Client: The target is a plasmid replication protein from Pasteurellaceae, containing a RepL domain. Its sequence, possibly just one domain, is: MKQVHYMAKRAKQKGRKEKGSFVGIPKTIVRSPQFRNLNGNETKVFLHLYSNYTGSNNGYLAISYNKAKDYGLSRQTLSSTLKSLEEKGWIEKSRQGGKGVLSLYAVTIEPINEVLKDGLPVHDLKPTATASHKWKFFQPQK

My starting design is an 82-residue minibinder: GPLYSFEIYDDLDWDELKEVARKVLGGEKIVKMKEIDHDNYYLVLKNGNRYLLREVEKDSDEDPHRAPLLIVYVYKLSEDDQ

Predicted starting complex, target first:
Amino acid sequence: MKQVHYMAKRAKQKGRKEKGSFVGIPKTIVRSPQFRNLNGNETKVFLHLYSNYTGSNNGYLAISYNKAKDYGLSRQTLSSTLKSLEEKGWIEKSRQGGKGVLSLYAVTIEPINEVLKDGLPVHDLKPTATASHKWKFFQPQK
Amino acid sequence: GPLYSFEIYDDLDWDELKEVARKVLGGEKIVKMKEIDHDNYYLVLKNGNRYLLREVEKDSDEDPHRAPLLIVYVYKLSEDDQ
Repeated sequence: MKQVHYMAKRAKQKGRKEKGSFVGIPKTIVRSPQFRNLNGNETKVFLHLYSNYTGSNNGYLAISYNKAKDYGLSRQTLSSTLKSLEEKGWIEKSRQGGKGVLSLYAVTIEPINEVLKDGLPVHDLKPTATASHKWKFFQPQK
Repeated sequence: GPLYSFEIYDDLDWDELKEVARKVLGGEKIVKMKEIDHDNYYLVLKNGNRYLLREVEKDSDEDPHRAPLLIVYVYKLSEDDQ
């Protein structure tokens, strides 16, 4: 069970509460050959990252190994899954992790946001006005 | 008991964890590394030595962007553990 700070607290991430606690993926994306080519682990990890998207924090998304365990993924599987999602164009690494900070990602189906903490950028990608949709350029196995 | 322990932040991918483990175990090449379950890793070195690494979350942070601090206990396996 989640912790009590975690455990007694039923609210989702604060930024999403006012939106009714959902993220929307256009049907055309979900029905695409590229999305259908994702395996179960890739789909779980992508959805976890995207579920933390608030509309203003793209580039500040993360998944820890401890969280991946909740989905049944090993550390090795999480590592390869993140690399595969990048290769297939669904996410971009926005900051390399290290020294106690997780690697950060942006989903390619949303614009990259400027995200500041204490007035400083949290990630290394340039903010964009539109989504790159890099996934569209990946050709699934024939 | 364990031979010793060390601490890492859980900010490592698989290849990075393998490299940290190699250095901590004395630098010999790891020829096999397998996650037995989510918290336990079986390792075989080129020289034939075998280890179990057991990680335990020592400290967690409510910030989802910070990596938890883990303590990793090192157990050296004998021939009888094969």

What is the site like?

Consultant: The target offers positively charged Lys69, Arg75 and Lys83 on helices, alongside loops containing Tyr60 to Asn66 and Gly98 to Leu102. The binder meets them with several acidic side chains and stretches of loop backbone. All structures and outcomes here are computed, with no experiment behind them. Each variant is compared with the parent, the best design so far, and edited residues always belong to the binder.

Client: Asp15, in the first helix, forms a salt bridge with target Lys83. Is Asp15Phe predicted to be the better binder?

Consultant: No, it is predicted worse, with no reliable pose. Phenylalanine cannot pair with lysine's charge, which probably costs the binder an anchor.

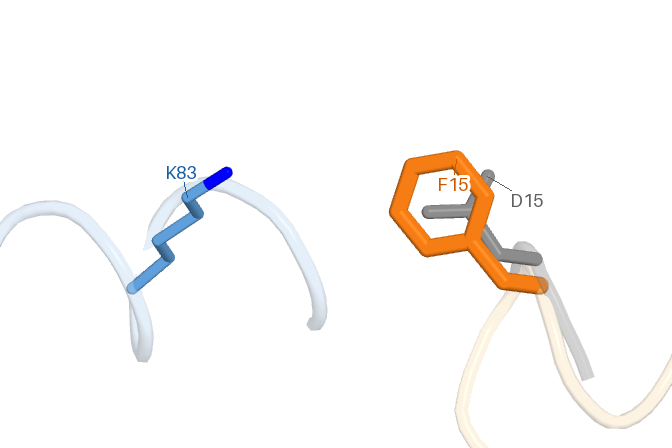
Asp15Phe near target Lys83, with the old side chain gray, the new one orange and target residues blue. Throughout, dashed lines are the polar contacts of just the one model drawn; the text counts only contacts that most of the models share.

Client: Loop residue Glu62 has no steady contact with the target. Is Glu62Ile deleterious?

Consultant: Yes, it is predicted to be, and the placement becomes uncertain. No lost contact explains this, though an exposed loop may prefer a charged residue to a greasy one.

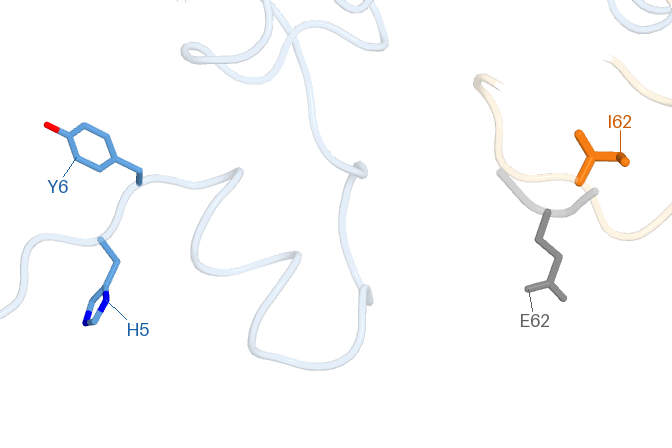
Glu62Ile with target His5 and Tyr6.

Client: Tyr9, in a loop, rests against target Gly100. How does Tyr9Asn rank against the parent?

Consultant: The variant appears far stronger in the prediction and becomes the parent. Asn9 makes a backbone-to-backbone hydrogen bond with Gly100. Binder Asp10 gives up its salt bridge to target Arg75, but bonds to the backbone of target Lys99 and Gly100 and, through its own backbone, to Asn66. Binder Asp11 loses its bond to Gly100, and Glu35 its bond to target Tyr65. Removing the bulky ring may let the loop settle into a better arrangement.

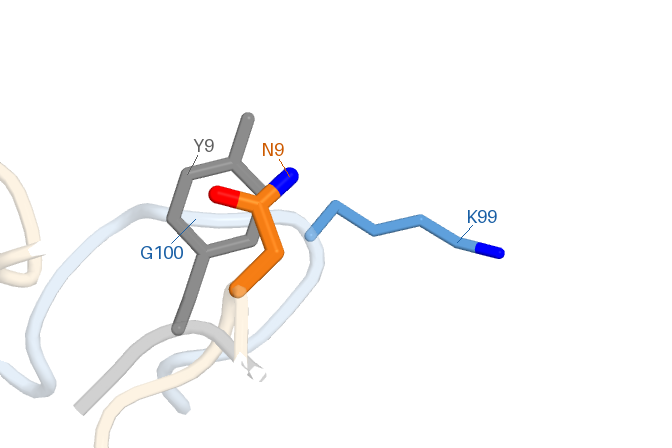
Tyr9Asn beside target Lys99 and Gly100.

Client: Trp14 lies against target Arg75 and Gln76, His38 touches Lys69, and Tyr41 hydrogen-bonds to Arg75. His65 bonds to target Tyr60 and Leu102 and contacts Leu104. Is Trp14Leu/His38Gln/Tyr41Glu/His65Val predicted to bind better?

Consultant: No, far worse, and no dependable pose emerges. Stripping out so many rings plausibly removes both packing and hydrogen bonds, but no single edit can be blamed.

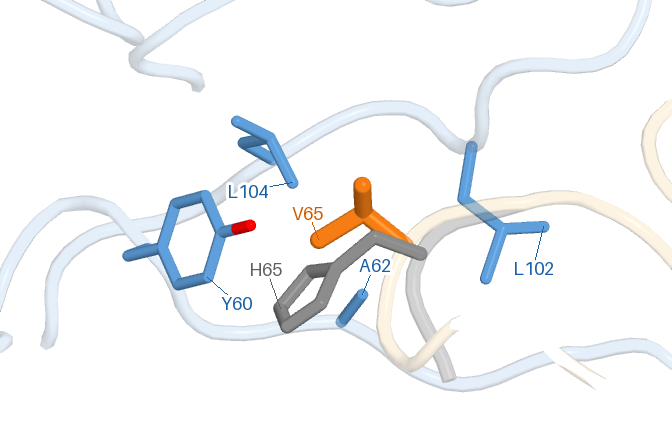
His65Val among target Tyr60, Ala62, Leu102 and Leu104.

Client: Loop residue Leu12 hydrogen-bonds to target Arg75 through its backbone. Does Leu12Ile harm binding?

Consultant: Yes, the prediction is worse. The backbone bond survives, and binder Glu35 even gains a bond to target Ser74, so the contacts don't explain it. Isoleucine branches closer to the backbone and may suit this loop less well.

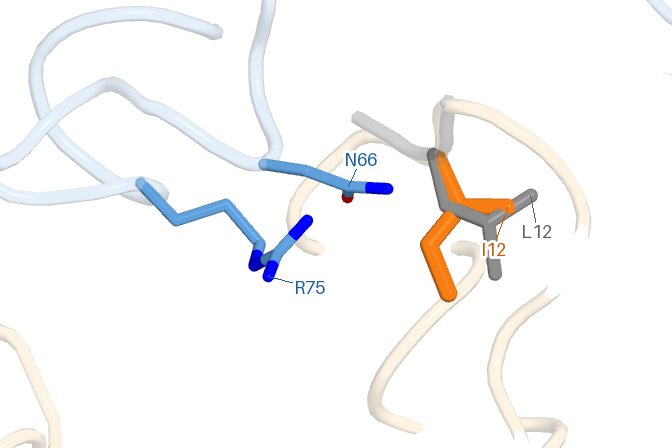
Leu12Ile near target Asn66 and Arg75.

Client: His65 sits in a loop against target Tyr60 and Leu104, bonding to Tyr60's side chain and backbone and pairing backbones with Leu102. Which binds more strongly, His65Tyr or the parent?

Consultant: The variant is predicted stronger, and the edit is carried forward. The new tyrosine loses the bond to Tyr60's side chain, keeps the other contacts and also reaches target Ala62. The larger ring probably fills this fairly hydrophobic patch better.

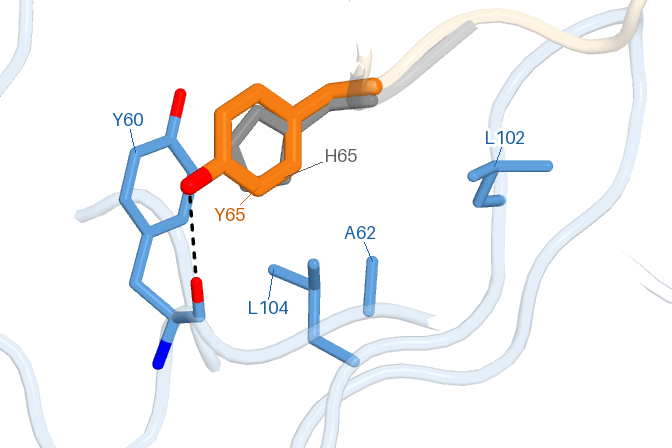
His65Tyr among target Tyr60, Ala62, Leu102 and Leu104.

Client: Asn9 now only grazes target Gly100, while Ala67 nestles against it and pairs backbones with it. Leu12's backbone bonds to target Asn66 and Arg75, and Glu35 contacts Ser74 and Arg75's backbone. Is Asn9Gln/Leu12Lys/Glu35Asp/Ala67Tyr expected to be an improvement?

Consultant: No, it is predicted far worse, without a trustworthy pose. Tyrosine might crowd the backbone pairing, and lysine adds positive charge near Arg75, but these effects cannot be separated.

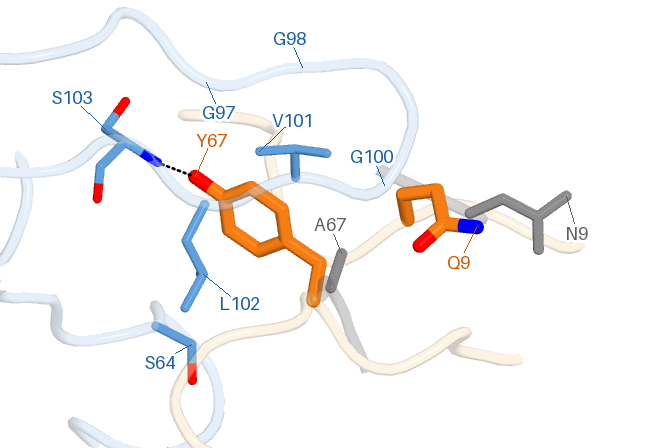
Ala67Tyr and Asn9Gln beside target Ser64, Gly98, Gly100 and Leu102.

Client: Is Leu12Phe deleterious, at that residue whose backbone bonds to target Asn66 and Arg75?

Consultant: Yes, severely so in the prediction, which finds no convincing placement. Since isoleucine also falls short, leucine's particular shape may help position the loop, and being hydrophobic seems insufficient.

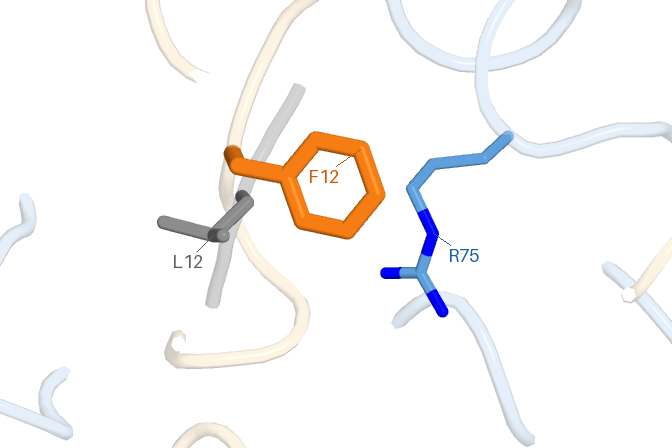
Leu12Phe near target Arg75.

Client: Asp37, Asp59 and Lys76 make no lasting target contacts, and Leu70, on a strand, leans on target Asn66. Where does Asp37Lys/Asp59Gln/Leu70Ile/Lys76Glu rank?

Consultant: It is predicted stronger and becomes the parent, with all its edits. Ile70 only brushes Asn66, and the other new residues still lack steady contacts. Binder Asp11 gains a hydrogen bond to Asn66, while binder Pro68 loses its backbone bond to Asn66 and its contact with target Lys67. The benefit may be indirect, and no one edit can take the credit.

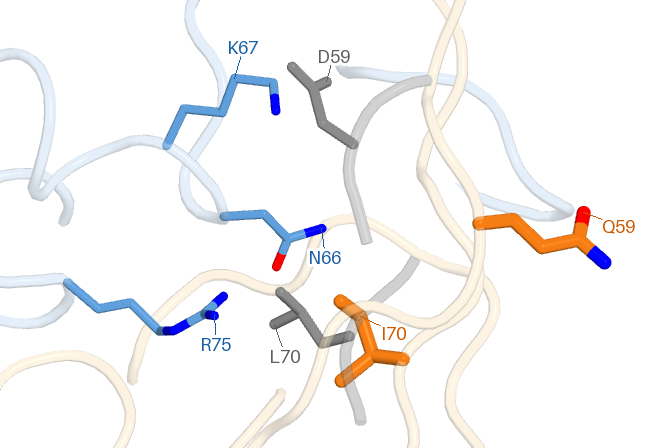
Leu70Ile and Asp59Gln with target Asn66, Lys67 and Arg75.

Client: Loop residue Asp39 forms a salt bridge with target Lys69. Is Asp39Gln predicted to bind better?

Consultant: No, it is predicted comparable, so the parent stays. Gln39 finds no steady partner, and binder Leu17 slips off target Arg75. The bridge apparently contributes little, perhaps because water competes for its charges.

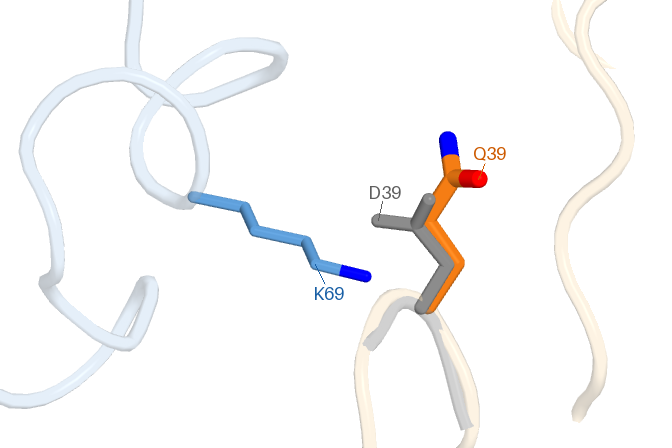
Asp39Gln near target Lys69.

Client: In this parent, Leu12's backbone still bonds to target Arg75. Is Leu12Ile harmful here?

Consultant: Yes, it is predicted far worse, this time with no reliable pose. The penalty is larger than before, suggesting that this parent depends even more on leucine's shape.

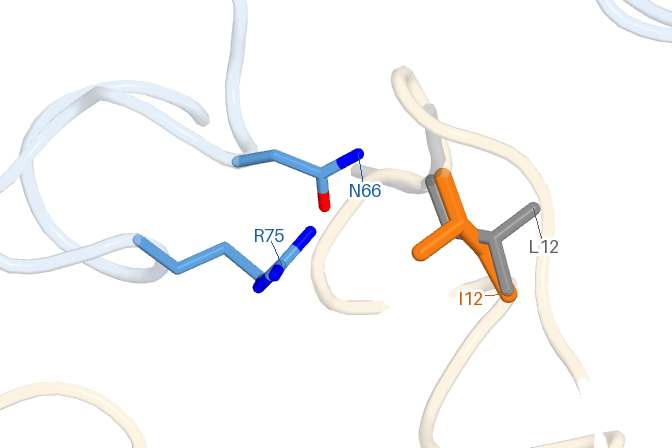
Leu12Ile, overlaid on the parent's pose, near target Asn66 and Arg75.

Client: Asp13 lies against target Tyr65, and Glu35 contacts Ser74 and Arg75's backbone. Ile70 skims target Asn66, and Asp61 has no steady partner. How does Asp13Asn/Glu35Gly/Asp61Ala/Ile70Met compare with the parent?

Consultant: The parent is predicted to bind far more strongly, and the variant cannot be placed with confidence. It sheds negative charge against a positive site, and glycine may loosen the strand holding position 35. Either could contribute.

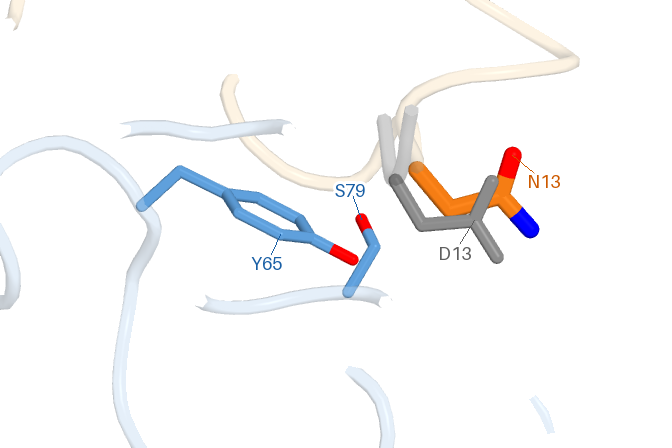
Asp13Asn with target Tyr65 and Ser79.

Client: Asp15 pairs with target Lys83, and Glu16 grazes Gln96. Leu17 rests on target Arg75, which also forms a salt bridge with binder Glu55. Is Asp15Glu/Glu16Lys/Leu17Tyr/Glu55His the better predicted binder?

Consultant: No, it is far worse, with an uncertain pose. Losing an acidic partner for Arg75, adding bulk beside it and reversing a charge are all plausible causes. Asp15Glu alone cannot be judged from this.

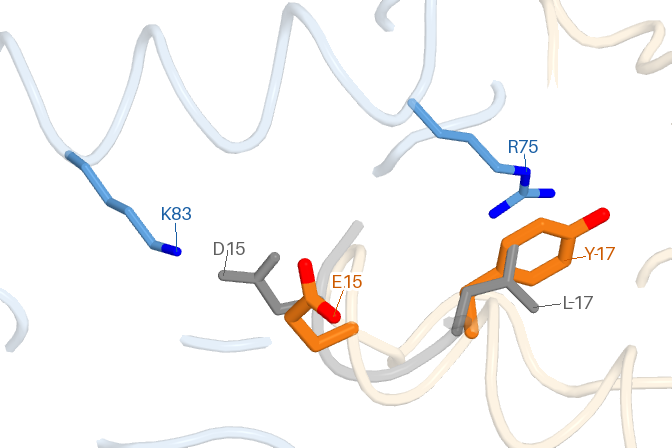
Leu17Tyr and Asp15Glu near target Arg75 and Lys83.

Client: Asp11 hydrogen-bonds to target Ser64 and Asn66 and to the backbone of Tyr65 and Asn66. Leu12's backbone holds target Arg75, Asp15 pairs with Lys83, and Asp63 just reaches Lys117. Is Asp11Asn/Leu12Val/Asp15Tyr/Asp63Leu deleterious?

Consultant: Yes, heavily so by prediction, and no credible pose remains. Valine branches like isoleucine, and tyrosine at 15 recalls the earlier phenylalanine, so there are several suspects even before Asp11 is considered.

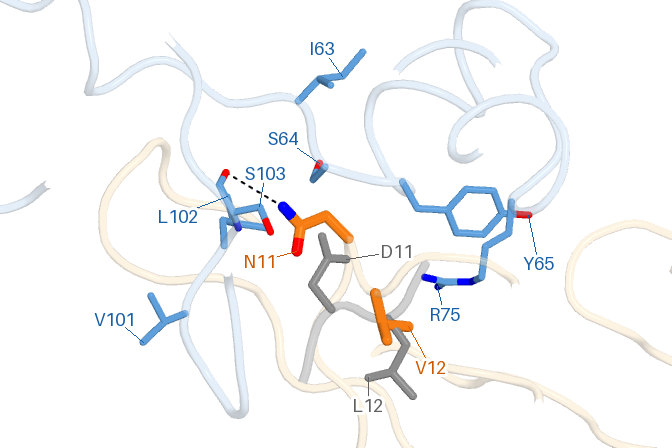
Asp11Asn and Leu12Val among target Ser64, Tyr65, Arg75 and Leu102.

Client: Loop residue Pro68 sits against target Asn66. Which ranks higher, Pro68Asn or the parent?

Consultant: The parent, by a wide predicted margin, and the variant has no settled pose. Proline restricts the backbone, which may hold neighbouring Ala67 ready to pair with target Gly100.

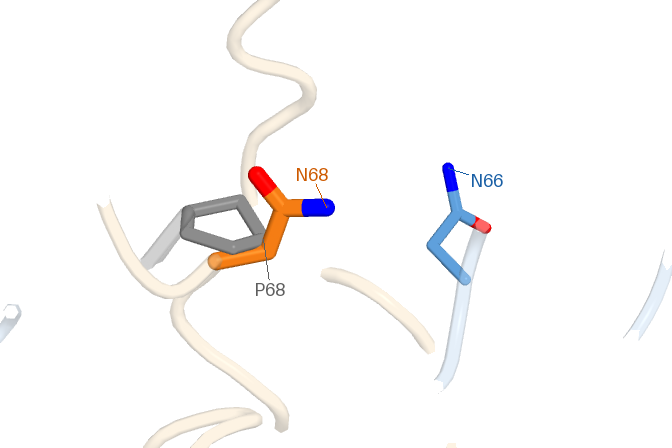
Pro68Asn beside target Asn66.

Client: Is Pro68Lys, at that same contact with target Asn66, predicted to bind better?

Consultant: No, far worse, again without a reliable placement. With a neutral and a charged replacement both faring badly, the loss of proline's rigidity or compact shape is the likelier explanation.

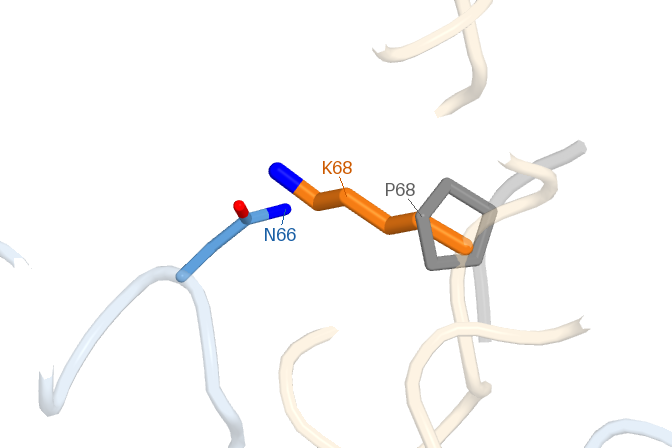
Pro68Lys beside target Asn66.

Client: Loop residue Asp63 makes only slight contact with target Lys117. Does Asp63Glu hurt binding?

Consultant: Yes, it is predicted far worse, even though Glu63 forms a salt bridge with Lys117. The contacts don't account for that. Aspartate's shorter side chain may help shape the loop leading to binder Tyr65.

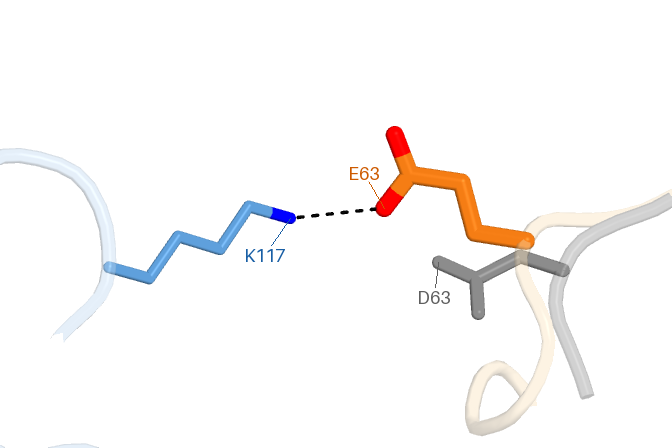
Asp63Glu near target Lys117.

Client: Asp11 has its hydrogen bonds along target Ser64 to Asn66, and also touches Leu102. How does Asp11Leu rank against the parent?

Consultant: The parent is predicted far stronger, and the variant lacks a dependable pose. Leucine is roughly similar in shape, but its side chain cannot accept hydrogen bonds, so it probably leaves the target's polar groups unsatisfied.

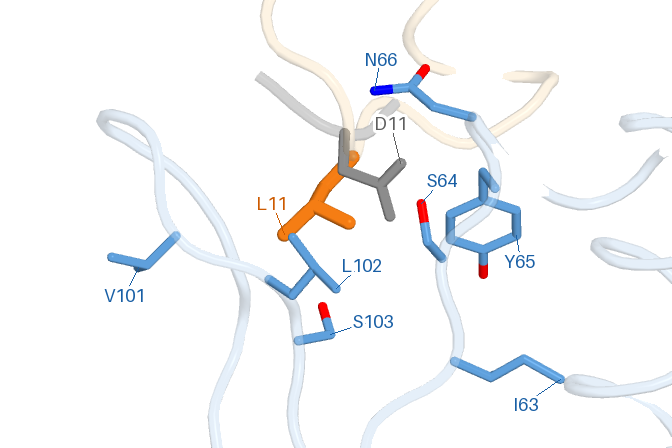
Asp11Leu, overlaid on the parent's pose, among target Ser64, Tyr65, Asn66 and Leu102.

Client: Which design comes out best overall?

Consultant: The one carrying Tyr9Asn, His65Tyr and Asp37Lys/Asp59Gln/Leu70Ile/Lys76Glu. It is predicted to bind far better than the start, with a confidently modelled interface.

Its sequence is: GPLYSFEINDDLDWDELKEVARKVLGGEKIVKMKEIKHDNYYLVLKNGNRYLLREVEKQSDEDPYRAPLIIVYVYELSEDDQ

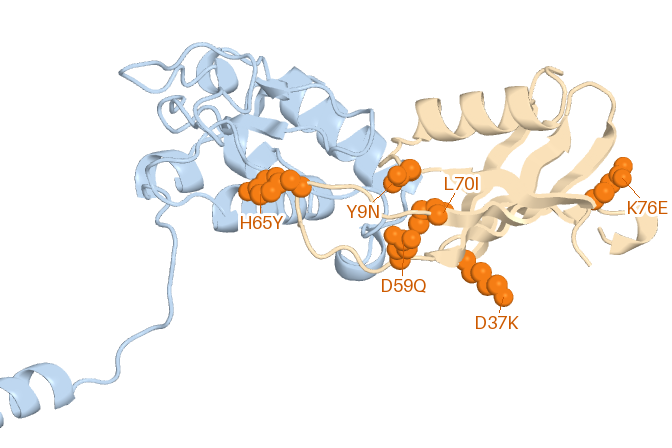
The final complex, with the target pale blue, the binder pale orange and side chains that differ from the start as orange spheres.

Client: So what does this target want from a binder?

Consultant: The predictions favor a pair of well-shaped binder loops. In one, asparagine does far better than tyrosine at 9, Asp10 bonds to the backbone of target Lys99 and Gly100, Asp11 accepts hydrogen bonds from target Ser64 to Asn66, and position 12 prefers leucine. In the other, tyrosine at 65 covers target Tyr60, Ala62 and Leu104, Ala67 pairs backbones with Gly100, and positions 62, 63 and 68 do best with their original glutamate, aspartate and proline.

On the target's helices, the predictions favor an acid at binder position 15 for Lys83. Binder Trp14, Leu17, Glu35, Tyr41 and Glu55 surround target Arg75 with packing and polar partners, though none is edited alone. Asp39's bridge to target Lys69 looks dispensable.

The predictions argue against hydrophobic replacements at 11, 15 and 62, isoleucine or phenylalanine at 12, and giving up Pro68. They also warn against judging an edit by its contacts alone, since a new salt bridge can accompany a much worse predicted binder.